Side-chain replacements in a minibinder against a Flavobacteriaceae outer membrane protein

The target was an outer membrane beta-barrel protein from Flavobacteriaceae.

Target sequence: MKKLFLAAFAVFAFASVNAQEFKAGVNAGLPIGDAGDFSTFAIAVELGYLFEVSEDFQAGPTVGFNHSFGDSDIIDEDFSWLPIAAAGRFAVSEEFTLGADLGYAIGVAPDGIDSGFYYAPRVQYGVSDALDIVLAYRGISLDGISWSQITLGVEFGL

Starting minibinder: DKEEEIMKETIEKFIEAGIEYGKKFMAIEEKAKETGDKEKAEEENIDATLEYLIKVMQIIQAAQAAQ

Predicted complex (target, then binder):
């Protein structure tokens, strides 16, 4: 896992030499819906390379790592995906930004776990010029179910 | 004004690209239910995701060039 994360980070870091904004996020949360039947806690880390489309709108590619900790009463496994998505961020005020990420979460662990469509609407509150608090719903559409979590975290510029 | 019209057109293009991507995902998954070949569906969805990201980058570049 460290090698995959480092490879993804190196690719984004190289691209950002000529870029508008490189963003990182660290998030933690709780499963909801079907994910709650098998897991108890989740983390999501992400890197985004956002271009200024206009004064109030940024968009660009993202890559991340979502890890759900399995409920040991039910299963002796954790669940991980690598979401790759396009992000949009729209500032609705000086403090508040609405956003959404749409893409595909590649199944990483356990072996044979399904991949699925990734969608993550979010709201961000700017606590400073360099730091936003992020509340997000992060969903992966799997064969008839949604593996979802509500996360709270931070997004900061690099 | 012209900047607002460019932004409206750009947002519409993002929405269209997202819808087309979602439709492609659903078609690939439906075919996978019929064939049972999940590995091929993943390969096709990764390709579709790359196409989608490339289109998003093209939309961004066009919007920046128009301003």
């Amino acid at each position: 896992m460290k090698k995959l994360f480092l490879a993804a980070f190196a690719v984004f870091a190289f691209a950002s030499v000529n870029a508008q904004e490189f963003k990182a996020g660290v998030n933690a949360g709780l499963p909801i819906g079907d994910a709650g039947d098998f897991s108890t806690f989740a983390i999501a880390v992400e890197l985004g390379y956002l271009f200024e489309v206009s004064e109030d709108f940024q968009a660009g590619p993202t890559v991340g790592f979502n890890h759900s900790f399995g409920d040991s009463d039910i299963i002796d496994e954790d669940f991980s995906w690598l979401p790759i998505a396009a992000a949009g961020r729209f500032a609705v005020s000086e403090e508040f930004t609405l956003g959404a990420d749409l893409g595909y979460a590649i199944g990483v662990a356990p072996d044979g776990i399904d991949s699925g469509f990734y969608y993550a609407p979010r709201v961000q509150y700017g606590v400073s010029d360099a730091l936003d608090i992020v509340l997000a719903y992060r969903g992966i559409s799997l064969d008839g179910i949604s593996w979802s979590q509500i996360t709270l975290g931070v997004e900061f510029g690099l | 004004d012209k900047e607002e019209e460019i932004m409206k057109e750009t947002i519409e293009k993002f929405i269209e690209a997202g819808i087309e991507y979602g439709k492609k995902f659903m078609a690939i998954e439906e075919k996978a239910k019929e064939t049972g070949d999940k590995e091929k569906a993943e390969e096709e969805n990764i390709d579709a995701t790359l196409e989608y990201l490339i289109k998003v980058m093209q939309i961004i570049q066009a919007a920046q060039a128009a301003q």

Nothing was tested in the laboratory: all structures and all effects on binding are a model's predictions.

The first step paired M7I with Y21M in the binder's first helix, and predicted binding was sharply reduced. Met7 had only grazed the target, whereas Tyr21 had lain against its Phe117 and hydrogen-bonded to its Gly103 backbone. Methionine cannot donate that bond, but the variant could not be placed reliably, and neither replacement could be blamed alone. The starting design remained the template, the best design so far.

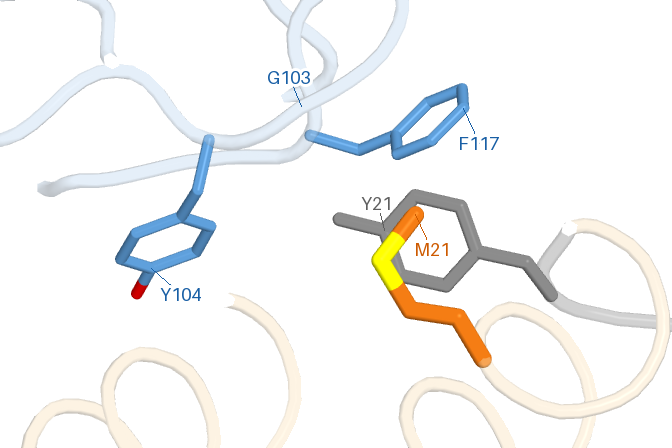
Y21M near target Gly103, Tyr104 and Phe117, with the old side chain gray, the new one orange and target residues blue. The close-ups each come from a single predicted structure, whose polar contacts are dashed; the description keeps to bonds found in a majority of the models.

M7F on its own was predicted to be neutral. The new ring reached the target's Phe57 and Phe90, and binder Ile11 also met Phe57. These extra hydrophobic contacts brought no clear advantage, so Met7 stayed.

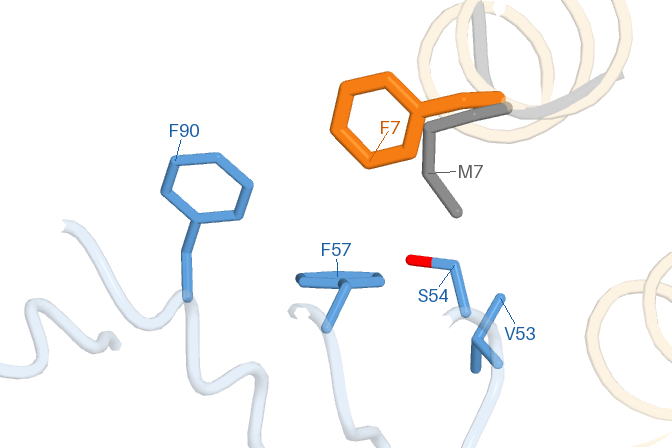
M7F beside target Val53, Ser54, Phe57 and Phe90.

With I46Y and T49Y together in the second helix, computed binding went down. Both original residues had touched the target's Tyr104, and Ile46 also its Ile106. Two bulky rings may have crowded this patch, though the variant's position was too uncertain to tell.

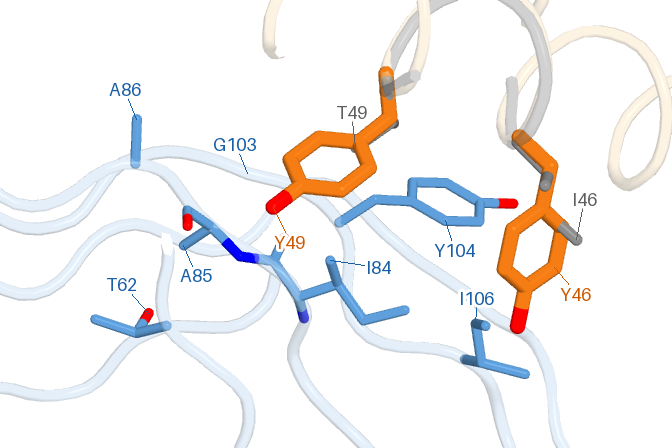
I46Y and T49Y, laid onto the earlier design's pose, near target Ile84, Tyr104 and Ile106.

K33R, in the first helix, left predicted binding unchanged. Lysine and arginine are both positive, and each only brushed the target's Asp143. The replacement was not kept.

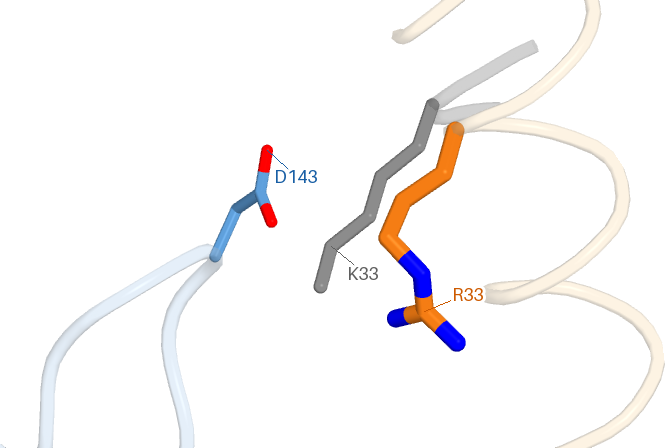
K33R near target Asp143.

The next step, F14L in the first helix, improved predicted binding. The binder's Phe14 had touched target Phe57 and Ala59, and leucine kept only Phe57. Elsewhere, however, binder Glu3, Ile11 and Leu53 gained contacts with target Ser54, Phe57 and Ala85, respectively. A smaller hydrophobic side chain may have let the helices settle more closely. This variant became the template.

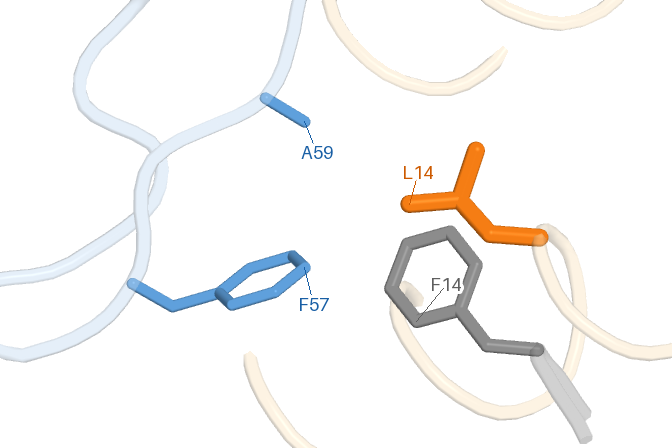
F14L beside target Phe57 and Ala59.

Computed binding went up when K40L and T49L were made in the second helix. Position 40 had no lasting contact with the target before or after. Thr49 had touched only target Tyr104, while leucine also reached Ile84 and Gly103, plausibly a better match for this largely nonpolar strand surface. The gain came despite the loss of binder Tyr21's hydrogen bond and of Ile60's contact with target Val53. Both replacements were carried forward.

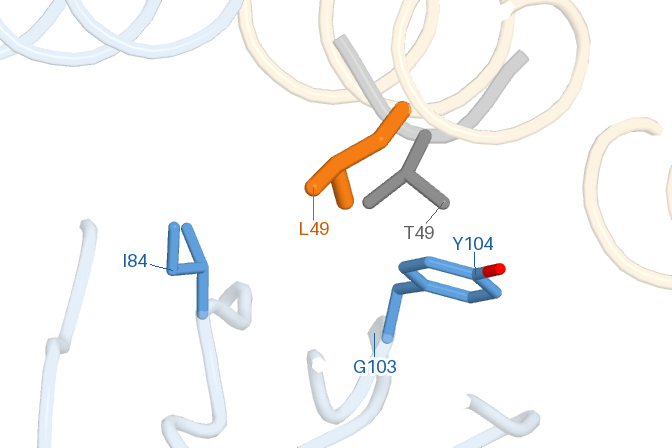
T49L among target Ile84, Gly103 and Tyr104.

The combination of L14I and F25I, both in the first helix, was predicted to be deleterious. Ile14 still met the target's Phe57, but Ile25 lost the hold that the ring had on target Tyr104, Gly116 and Phe117. Binder Tyr21 regained its hydrogen bond, while Lys38 lost its salt bridge to target Asp114. Shortening residue 25 was a plausible cause, though it was not tested separately.

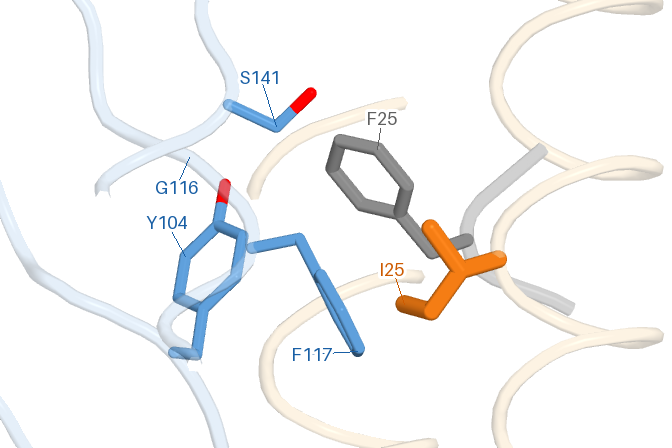
F25I near target Tyr104, Gly116 and Phe117.

G22Y, also in the first helix, greatly improved predicted binding. Glycine, having no side chain, had scarcely reached the target's Phe117. Tyrosine rested against it, and binder Ile46 gained a contact with target Leu4. The ring probably filled vacant space beside an aromatic partner, and removing a flexible glycine may also have steadied the helix. This became the new template.

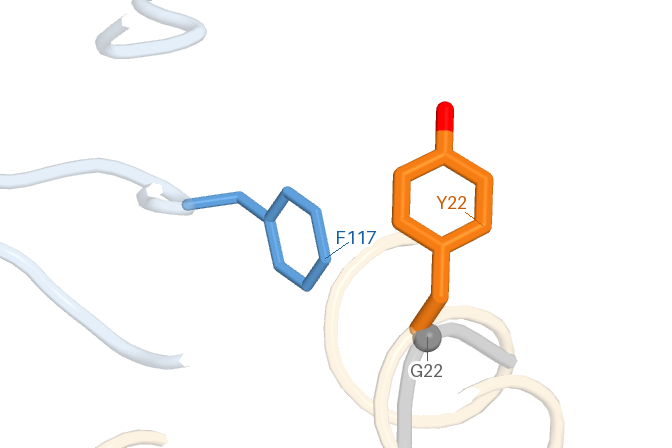
G22Y beside target Phe117.

N45L, in the second helix, was predicted to be severely damaging. Leucine touched the target's Tyr104 just as asparagine had, but the surroundings shifted. Binder Lys38 lost its salt bridge, Glu42 its hydrogen bond to target Ser115, and Ile46 its contact with Tyr104, while Tyr21, Tyr52 and Leu53 gained interactions. The polar amide may suit this spot near a target loop, though the contacts did not clearly account for so large a drop.

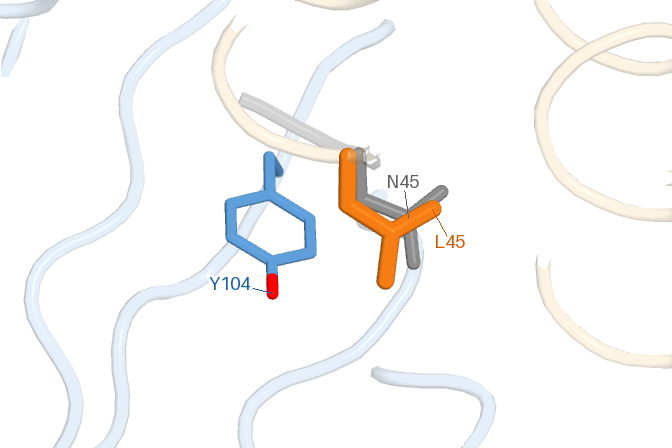
N45L beside target Tyr104.

Predicted binding was reduced by M57W, further along that helix. Methionine had fitted among the target's Phe14, Phe51 and Pro61, whereas tryptophan met only the first of these. A flexible chain could apparently follow this surface better than a broad, rigid ring.

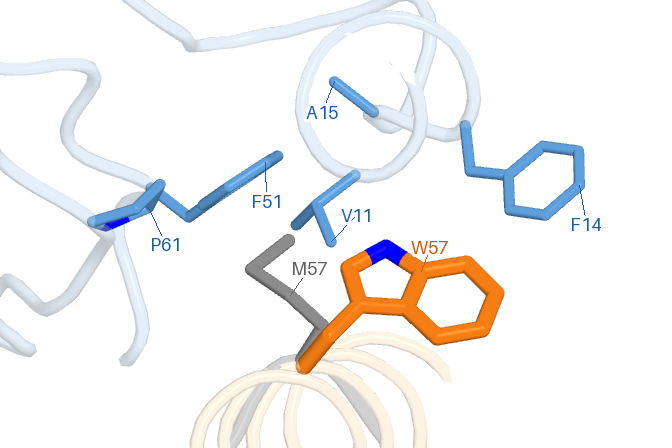
M57W near target Phe14, Phe51 and Pro61.

Restoring the binder's original residue with L14F made computed binding go down. The ring recovered its contact with target Ala59, and binder Ile60 again met target Val53, but Met57 lost touch with the target's Phe14. Leucine had now outperformed phenylalanine in two backgrounds, and it was retained.

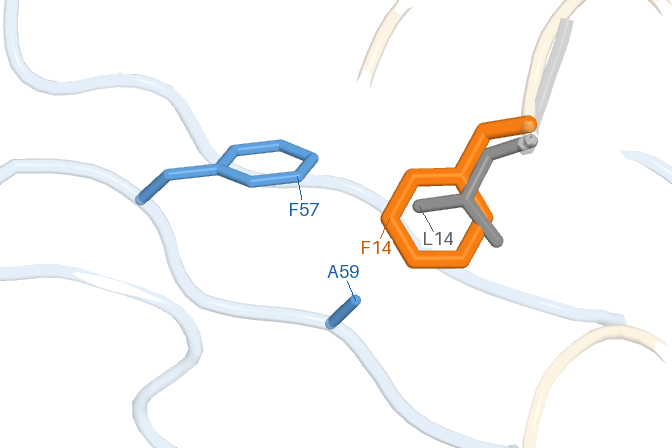
L14F beside target Phe57 and Ala59.

E3R in the first helix, together with E42P in the second, was predicted to be strongly deleterious. Glu3 had lain against target Ser54 and hydrogen-bonded to the Glu55 backbone, and arginine held neither. Pro42 gave up the hydrogen bond to target Ser115 and only skimmed Tyr104. Proline also tends to disrupt helices, so either replacement could have been responsible.

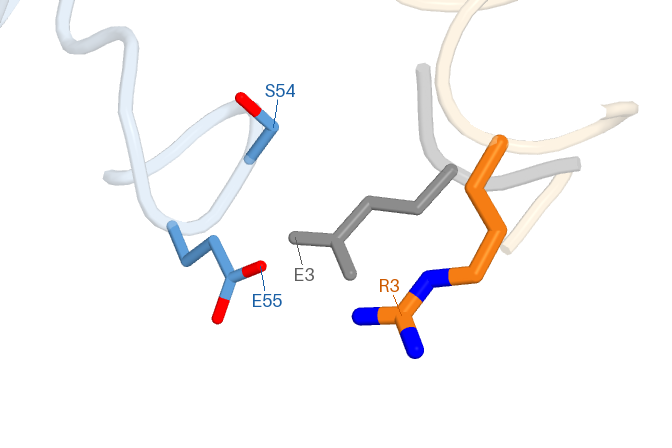
E3R near target Ser54 and Glu55.

K38L, in the second helix, was predicted to be tolerated. It removed the salt bridge to target Asp114, and leucine found no other partner. Binder Glu42 gained a hydrogen bond to target Tyr104 as Ile46 lost contact with that ring. The bridge thus seemed dispensable, making it a weak explanation for the earlier setbacks in which it broke. The template kept Lys38.

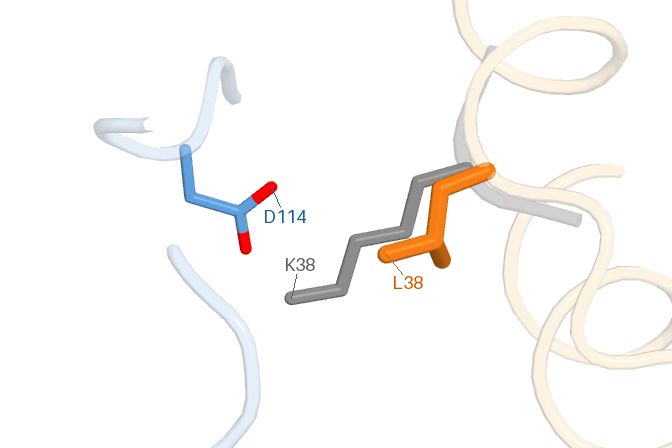
K38L near target Asp114.

The reversion L40K left predicted binding unchanged. Neither residue engaged the target, which suggested that T49L had supplied the benefit when the two leucines arrived together. Leu40 stayed in the template.

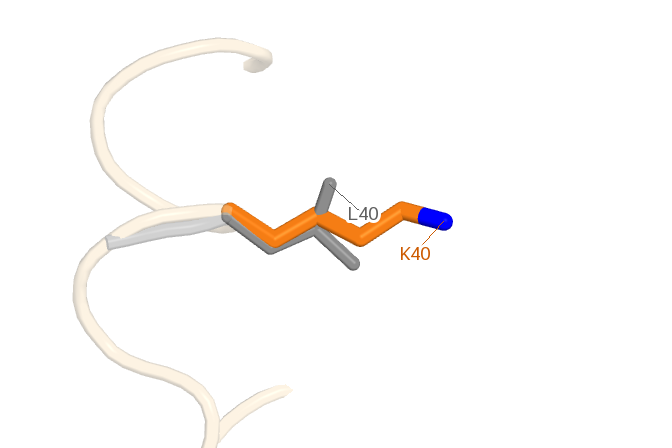
L40K, with no target residue close enough to be drawn.

Computed binding fell steeply with T10M in the first helix. Methionine kept threonine's contact with target Val53 and added Phe57. However, binder Glu3 lost its hold on target Ser54 and Glu55, and Gln64 its hydrogen bond to the target's Glu52 backbone. The longer side chain may have pushed the neighboring ends of both helices away from this strand.

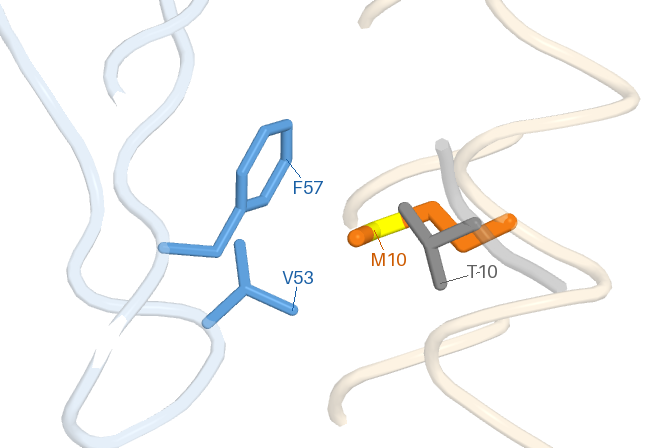
T10M beside target Val53 and Phe57.

Together, E42Y and Q61I in the second helix were predicted to be neutral. Tyr42 traded the hydrogen bond to target Ser115 for contact with Tyr104, Ile61 touched the target's Phe14 as glutamine had, and binder Ile46 reached target Ile106. Polar and hydrophobic options seemed about equal here, although opposing effects could have canceled. Neither was adopted.

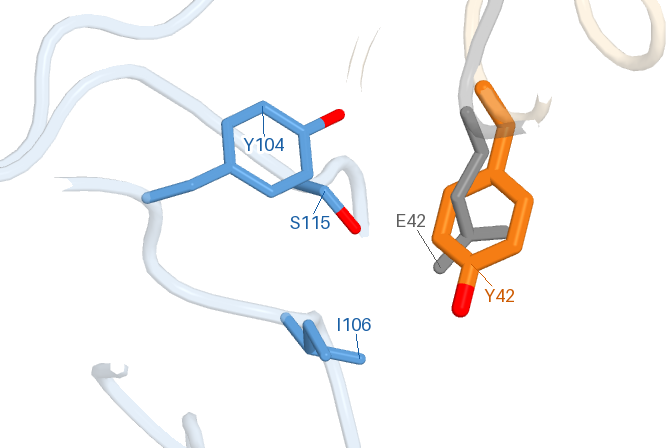
E42Y near target Tyr104, Ile106 and Ser115.

E3D with L14K, both in the first helix, reduced predicted binding drastically. The shorter aspartate hardly reached target Ser54 and Glu55 and lost the backbone hydrogen bond. Lys14 left target Phe57 for Ala59 and Ala86, placing a charge against a nonpolar surface. Binder Ile46 lost target Leu4, and new contacts from Met7, Tyr52 and Ile60 did not compensate. Both replacements looked unfavorable, but their shares could not be separated.

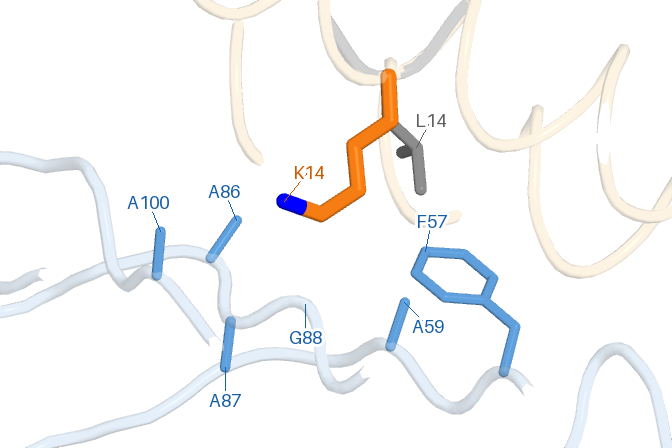
L14K near target Phe57, Ala59 and Ala86.

The best design overall carried F14L, G22Y, K40L and T49L. Its predicted binding was greatly improved over the start, and its interface was modelled with confidence.

Final minibinder: DKEEEIMKETIEKLIEAGIEYYKKFMAIEEKAKETGDKELAEEENIDALLEYLIKVMQIIQAAQAAQ

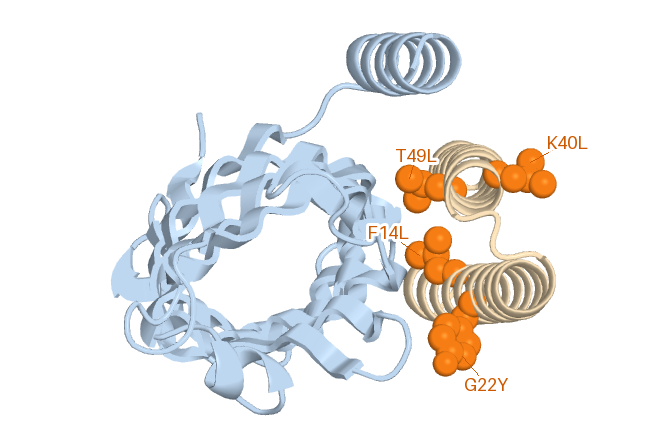
The final complex, with the target pale blue, the binder pale orange and the side chains that differ from the start as orange spheres.

For this target, the predictions favor a mostly hydrophobic binder face with carefully sized side chains. Aromatic rings at binder positions 21, 22 and 25 cover the target's Phe117 region, with Tyr22 giving the largest gain. Leucine suits position 14 against target Phe57 and position 49 against Ile84 and Tyr104, and flexible methionine suits position 57 among target Phe14, Phe51 and Pro61. Binder Tyr52, Leu53 and Val56 lie over target Ala86, though they were never varied.

The predictions also favor keeping the small polar Thr10 and Asn45 in the binder, along with the hydrogen bonds from Glu3 and Gln64 to the target's backbone. Binder positions 7, 33, 38 and 40 accepted the replacements tried singly. What to avoid is methionine at 10, phenylalanine at 14, leucine at 45 and tryptophan at 57. On the weaker evidence of paired replacements, the same goes for a charge at 14, a shorter side chain at 25, proline at 42 and tyrosines at both 46 and 49.